Q: What chemical problem does a minibinder face at this site on a putative bacterial intracellular protease/amidase?

A: The site mixes aromatic and aliphatic side chains with charged and polar ones, many on loops. A binder has to cover the greasy surface without stranding polar groups away from water. Structures and outcomes here are computed, not measured: each change in binding reflects how a model rates the predicted interface.

Q: The target reads: MKILFVLTSHDKLGDTGKKTGFWIEEFASPYYNLLDKGAEITLATPKGGAAPIDPSSDTPSASTEATERFKKDTVAQNKIKNTKVLSTINADEFDAVFYPGGHGPLWDLANDKNSIALIEQFNAQQKPIAFVCHAPAALKNVKGIDKRTPLVHGKKVTGFTNSEEAAVQLTEVVPFLVENMLIENGGMYSNEADWAAYAVQDGNLITGQNPASSELVAEKLLAALN

The starting binder, 86 residues long, reads: MTAEERDDESVRFIFAYLEAILPEDGDVSDPSALLGGGIFAFFTGLAALLSRAKSEEARERYRAAMREVSRKIQRYQRRYERRYLQ

The predicted pose of the binder on its target:
């Protein structure tokens, strides 16, 4: 099975002067879950080349078994530094797509024409499309098969909650709130308690709430491919 | 050492690190150190412990730890506001 991972190319956390990017756990947990089951994984970003890591995800406070494995894995590290340019990706070559979060996707992937078109292609082919944490931001401007109605309209979805964003004190920094965006697009939004592992699936659409949900999203994605 | 004792040491480590960057006493630095993924990392670490907890007593300890992280951040922010903002 061939799985595409789409990561953010965006590294600036608004006007704060701090860096952002993708969250290591949200990449590493799904990456190894799928890799250990024989998946071939391709990494792409809007700009190609090095995908920016949120520096806070590379700290002892954020350490997990998957992130520690990632730090020692020279193959995975090289893939992250040498991502394919998203515009060169053909959805026909892949069985599914996964978007790890971190705050970066809010700034680039939400409005990236190549990402939007790619998600619409995977959806039209009824292939699994999976997102965790802030990565559902990439669905903001994605239409369903009718090319008018948001893809998430009438679908069970989750994503990083307004209360979780408030807890990390970034409500006023982010360009939009993921929970609000999903609801405004007509999604049937649900969530668990802050930081609880929670993922939902509606047809081919799989969404997870937060970093702790990463393994659940990977498990649902793997199950959808069997 | 039990798995629970190991997890409780992880909580103490998280709070020691948090105190190092957001000290309760002394000078108050610009709270922009709270922005970005730093706060996110503290909650992610505690959530991982909560997800592995095997007793309701342990789960309540980790939920209480999450609440205390939130209170500590709020206290630090209020100290900064009193000193530099009004």
């Amino acid at each position: 099975m061939k799985i595409l991972f789409v990561l953010t190319s965006h590294d600036k956390l608004g006007d704060t002067g701090k860096k952002t990017g993708f969250w290591i756990e949200e990449f590493a947990s799904p990456y190894y879950n799928l890799l250990d089951k024989g998946a071939e994984i391709t990494l792409a970003t809007p700009k190609g080349g090095a995908a920016p890591i949120d520096p806070s995800s590379d700290t002892p406070s954020a350490s997990t078994e998957a992130t520690e494995r990632f730090k020692k894995d020279t193959v995975a590290q090289n893939k992250i530094k040498n991502t394919k340019v998203l515009s060169t990706i053909n959805a026909d070559e892949f069985d599914a797509v996964f978007y790890p979060g971190g705050h970066g996707p809010l700034w680039d992937l939400a409005n990236d024409k190549n990402s939007i078109a790619l998600i619409e292609q995977f959806n039209a082919q009824q292939k699994p499309i999976a997102f965790v944490c802030h990565a559902p931001a990439a669905l903001k401007n994605v239409k369903g098969i009718d090319k008018r109605t948001p893809l998430v309209h009438g679908k069970k979805v989750t994503g990083f909650t307004n209360s979780e964003e408030a807890a990390v004190q970034l409500t006023e920094v982010v360009p939009f709130l993921v929970e609000n965006m999903l609801i405004e697009n007509g999604g049937m939004y649900s969530n668990e308690a802050d930081w609880a592992a929670y993922a939902v699936q509606d047809g081919n659409l799989i969404t997870g709430q937060n970093p702790a949900s990463s393994e659940l999203v990977a498990e649902k994605l793997l199950a959808a491919l069997n | 050492m039990t798995a629970e004792e190991r997890d409780d040491e992880s909580v103490r480590f998280i709070f020691a690190y948090l105190e190092a960057i957001l000290p309760e006493d002394g000078d108050v630095s610009d709270p922009s150190a709270l922005l970005g993924g730093g706060i996110f990392a503290f909650f992610t670490g505690l959530a991982a412990l909560l997800s592995r907890a095997k007793s309701e007593e342990a789960r309540e300890r980790y939920r209480a730890a999450m609440r205390e992280v939130s209170r500590k951040i709020q206290r630090y922010q209020r100290r900064y506001e009193r000193r530099y903002l009004q």

With that as the baseline, what does F40->W do in the binder's third helix?

A: It is predicted to impair binding. Neither the start nor this mutant docks reliably, so no contacts explain the cost of the larger ring.

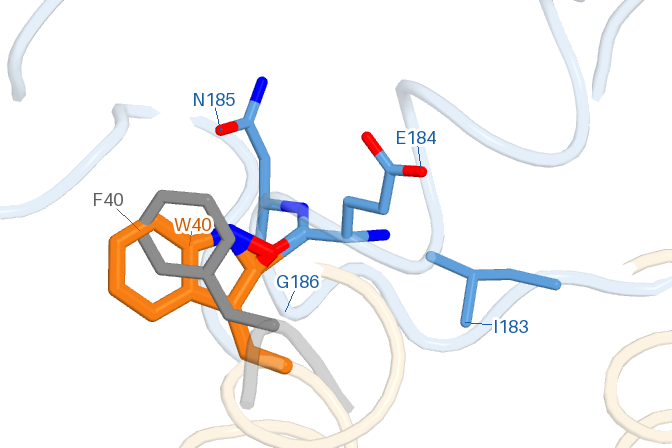
F40->W near target I183, E184, N185 and G186, with the old binder overlaid on the new pose; in close-ups, old side chains are gray, new ones orange and target residues blue. Each close-up shows one of several predicted models, with close polar atoms joined by dashes; the text follows the consensus of the predictions, so the two can differ.

Q: And L35->F, in helix 2?

A: Predicted binding is essentially unchanged. The binder's placement stays uncertain, and the baseline stands.

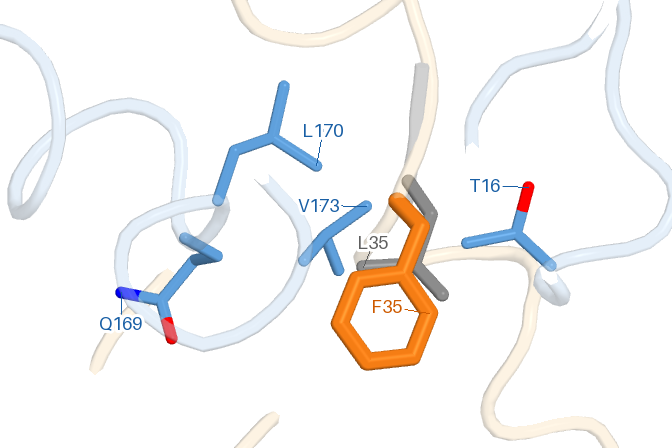
L35->F with target T16, Q169, L170 and V173.

Q: What about F40->Q together with F43->R?

A: The pair is predicted to impair binding. Helix 3 trades aromatic rings for polar and charged groups, but without a dependable pose the cause is unclear.

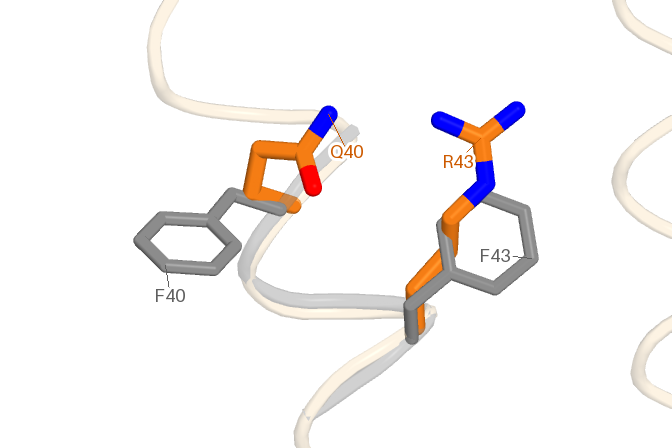
F40->Q and F43->R, with the old binder overlaid on the new pose and no target residue close enough to draw.

Q: How does I39->S fare, in the same helix?

A: It makes no real difference to predicted binding. With docking unresolved either way, this says little about the isoleucine's role.

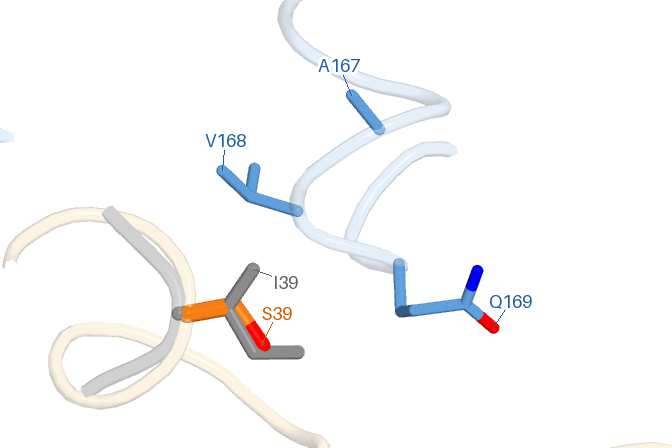
I39->S with target A167, V168 and Q169.

Q: And A33->V, in helix 2?

A: This swap is predicted to impair binding. Valine suits helices less well than alanine, which may matter, but there are no trustworthy contacts to check.

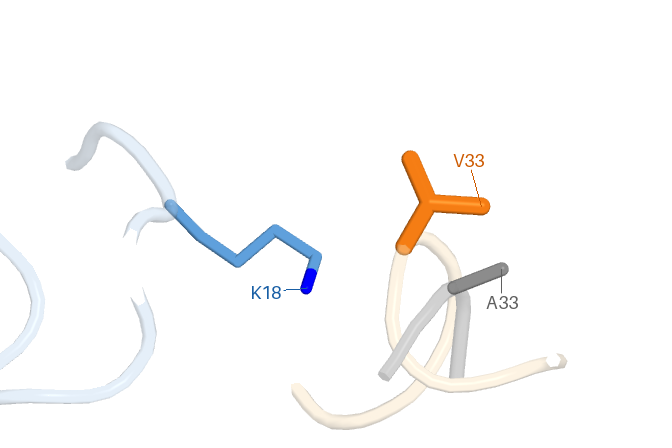
A33->V beside target K18.

Q: What happens with F40->Y?

A: The added hydroxyl is predicted to impair binding. Docking is still uncertain, so the reason is unknown, and the start remains the baseline.

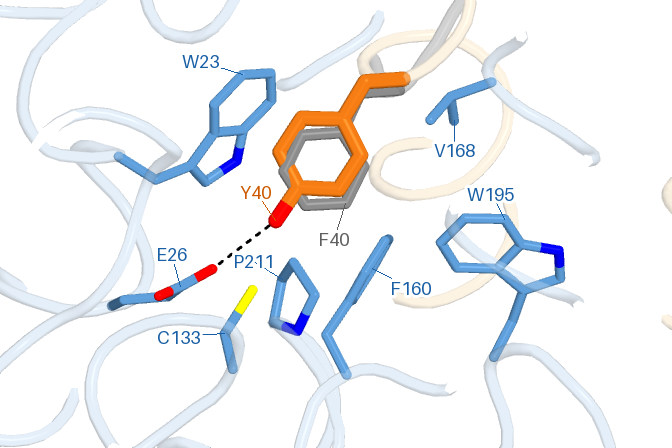
F40->Y among target W23, C133, F160, V168, W195 and P211.

Q: What does S32->A do in helix 2?

A: It is predicted to improve binding greatly, and becomes the baseline. The binder now settles into a definite pose, with A32 grazing the target's T16, K18, Q169, L170 and V173. Such light contact hardly explains the gain alone. Alanine may steady the helix, or spare a hydroxyl from lying against a partly greasy patch.

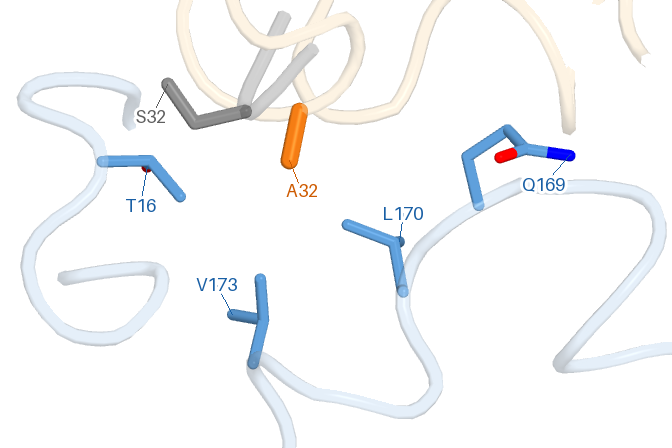
S32->A near target T16, Q169, L170 and V173, with the old binder overlaid on the new pose.

Q: And G38->D in helix 3, with I73->V in helix 4?

A: Together they are predicted to improve binding, and both carry forward. D38 keeps glycine's backbone hydrogen bond to target S56 and adds another through its side chain. V73 rests against target Q169, as isoleucine does. Binder F13 and I14 now reach target P60 and S61, while L34 meets Q169 in place of P31 and Q77. The added hydrogen bond is a plausible cause, but neither swap is tested alone.

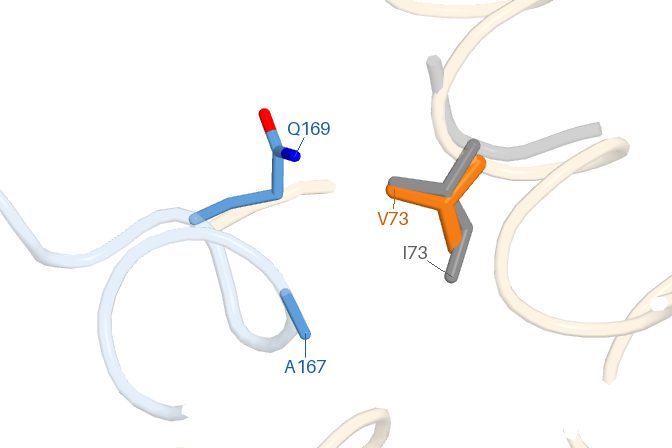
I73->V with target A167 and Q169.

Q: What about F43->R by itself?

A: It is predicted to impair binding severely. In the baseline, F43 lies against the target's W195; with arginine, the binder no longer docks reliably. Arginine can stack on tryptophan, but here a flexible, charged chain seems a poor substitute for a rigid, greasy ring.

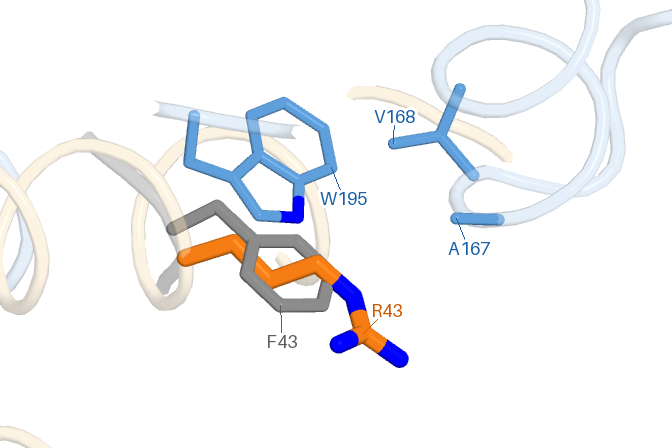
F43->R with target A167, V168 and W195.

Q: And T44->S, one position along?

A: Predicted binding holds level, so threonine stays. Serine keeps the hydrogen bond and packing with target W23, and touches P211 instead of A62. Nearby, binder A47 gains target W195, while A41 loses S61 and A62. The hydroxyl's bond survives, and the methyl appears dispensable.

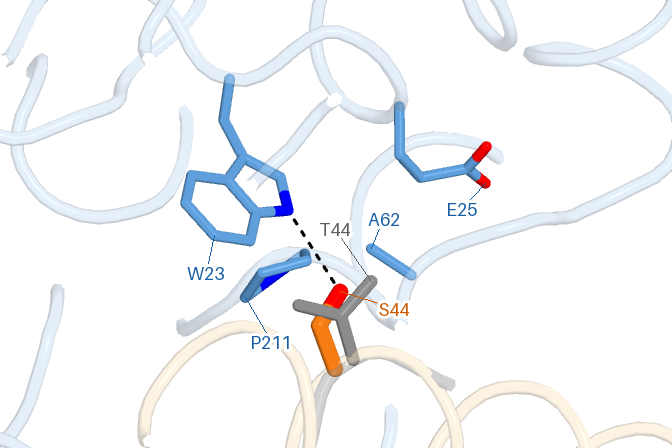
T44->S with target W23, E25, A62 and P211.

Q: How does F40->I fare?

A: A large impairment of binding is predicted. The baseline's F40 nestles in a pocket formed by target W23, H103, F160, V168, W195 and P211. Isoleucine keeps most of these neighbors but misses H103, and binder I14, L35 and A41 also lose contacts. Greasiness alone seems insufficient: this aromatic pocket probably needs the reach and flat shape of a phenyl ring.

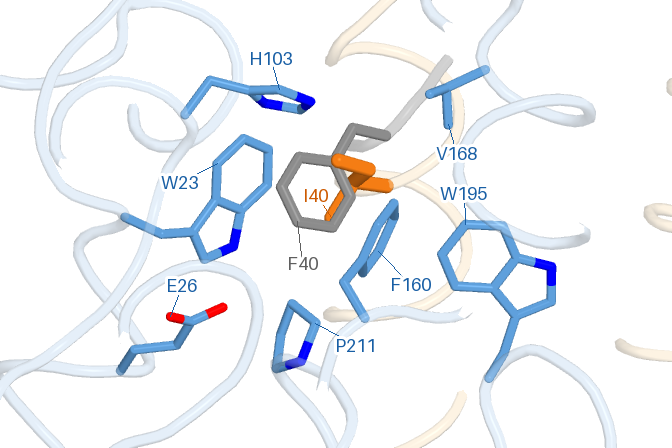
F40->I among target W23, H103, F160, V168, W195 and P211.

Q: What about L35->F with G36->A, in the adjoining loop?

A: That mutant is predicted to impair binding sharply. L35 leans on target T16, whereas F35 finds no lasting partner. G36 only skims target L13, K18 and L170; alanine presses against L170, and binder D38 loses a hydrogen bond to S56. The methyl may crowd a tight turn, but the blame cannot be divided, since L35->F alone is tested only on the uncertainly docked start.

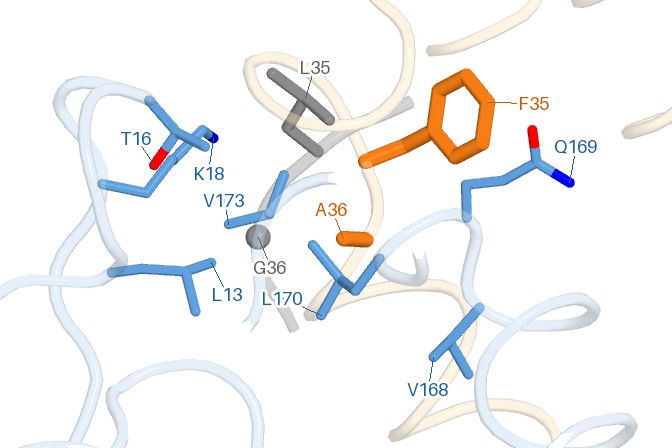
L35->F and G36->A with target L13, T16, K18, Q169 and L170.

Q: And I39->F?

A: It is predicted to impair binding. Both side chains contact target V168 and Q169, so the ring gains no new partner. Binder L34 gains a backbone hydrogen bond to K18 and T44 reaches W195, but F13 and I14 leave target P60 and S61. The extra bulk may shift how the binder sits.

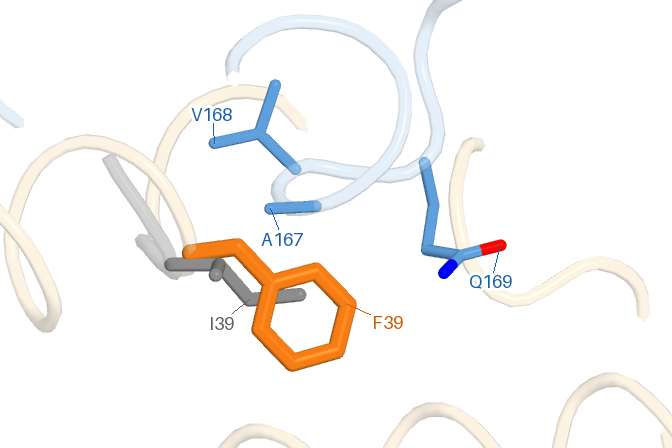
I39->F with target A167, V168 and Q169.

Q: What do A32->E and F43->W do together?

A: They are predicted to impair binding heavily. In the baseline, A32 brushes target K18 and F43 meets W195; the mutant has no dependable pose. A charge near the greasy L170 and V173, or an oversized ring beside W195, could be responsible.

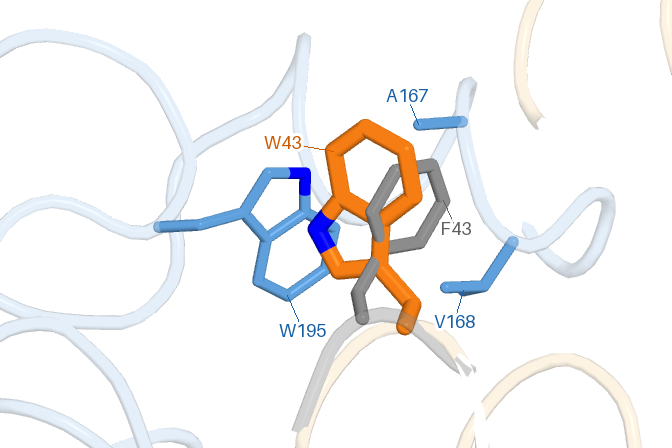
F43->W with target A167, V168 and W195, the mutant overlaid on the baseline's pose.

Q: And F40->M with M66->D, in helix 4?

A: Here the prediction is strongly impaired binding. M40 stays in the pocket but loses target H103 and W195. Binder M66 also covers W195, which aspartate does not hold, and T44 loses its hydrogen bond to W23. New backbone hydrogen bonds from binder A32 and G36 to target K18 and V168 do not compensate. Both swaps take cover from W195, so either or both may be at fault.

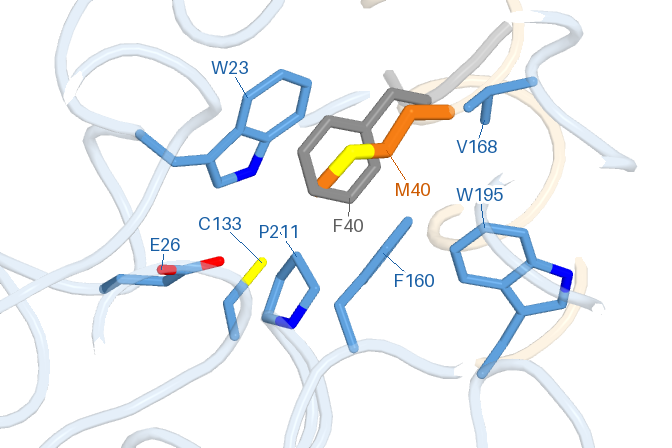
F40->M among target W23, C133, F160, V168, W195 and P211.

Q: What about I39->V with T44->I?

A: The combination is predicted to impair binding. The shorter V39 keeps target V168 but loses Q169. I44, lacking a hydroxyl, gives up the hydrogen bond to W23 and lies against W195 and P211 instead. Helix 1 again loses P60 and S61. Serine's tolerance at 44 fits a role for the hydroxyl, though this pair cannot isolate it.

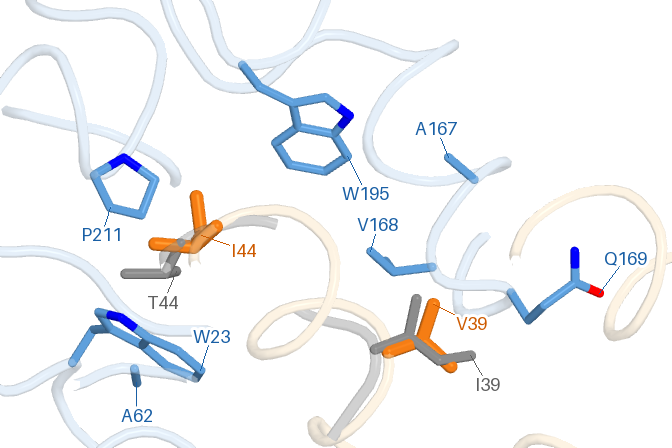
I39->V and T44->I with target W23, V168, Q169, W195 and P211.

Q: How does A32->V fare?

A: Predicted binding barely moves, and alanine is kept. Where alanine just brushes target K18, valine fits against T16, Q169 and V173. Binder L34 gains a backbone hydrogen bond to K18, but F13, L34 and L35 lose packing, so gains and losses may cancel.

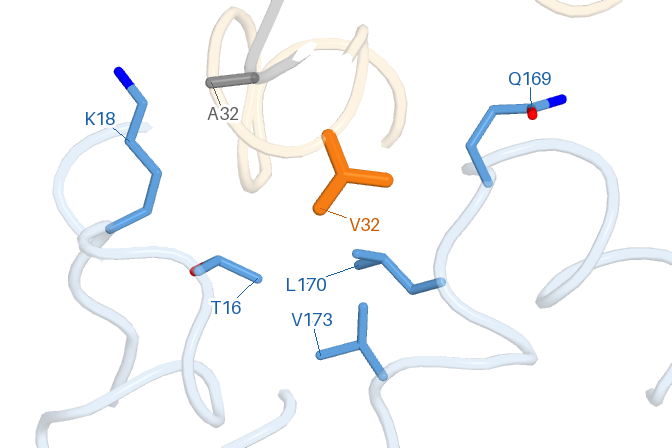
A32->V with target T16, K18, Q169, L170 and V173.

Q: And F13->Y, in the binder's first helix?

A: It is predicted to improve binding, and becomes the baseline. Either ring rests on target P60, a favorable pairing of aromatic and proline. Binder L34 trades packing with Q169 for a backbone hydrogen bond to K18, and L35 leaves T16. That bond also appears in mutants that bring no gain, and the new hydroxyl shows no bond to the target, so the contacts leave the improvement unexplained.

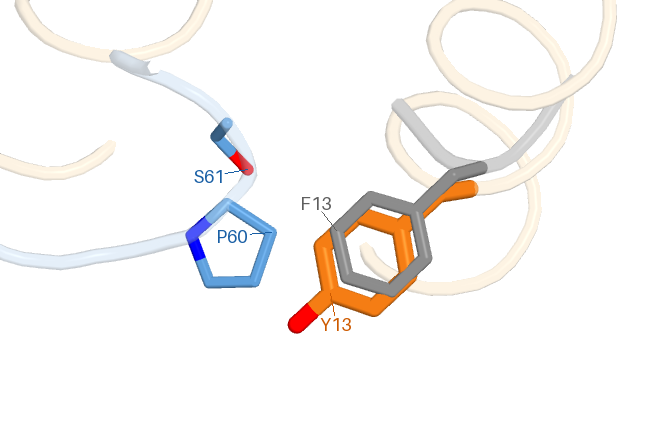
F13->Y with target P60 and S61.

Q: Which design comes out best overall?

A: The one carrying F13->Y, S32->A, G38->D and I73->V. It docks with confidence and is predicted to bind far better than the start. Its sequence is: MTAEERDDESVRYIFAYLEAILPEDGDVSDPAALLGGDIFAFFTGLAALLSRAKSEEARERYRAAMREVSRKVQRYQRRYERRYLQ

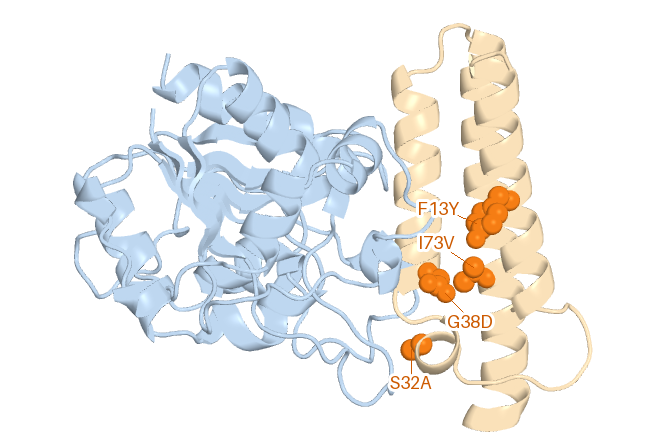
The final complex, target pale blue and binder pale orange, with side chains that differ from the start as orange spheres.

Q: What does this target want from a binder?

A: The predictions favor an interface built on helix 3. Phenylalanine at binder position 40 fills the pocket of target W23, H103, C133, F160, V168, W195 and P211, and another at 43 covers W195. Isoleucine at 39 fits against V168 and Q169. Polar groups complement this core: threonine or serine at 44 bonds to W23, and aspartate at 38, favored together with valine at 73, bonds to S56. At the edges, the predictions favor alanine or valine at 32 and tyrosine at 13, over target P60.

They argue against serine at 32, arginine at 43, phenylalanine at 39, and every replacement tested at 40, though some of those come only in pairs or without a reliable pose. On the evidence of paired swaps alone, it is also prudent to keep L35, G36 and M66, and to avoid glutamate at 32, tryptophan at 43 and loss of the hydroxyl at 44.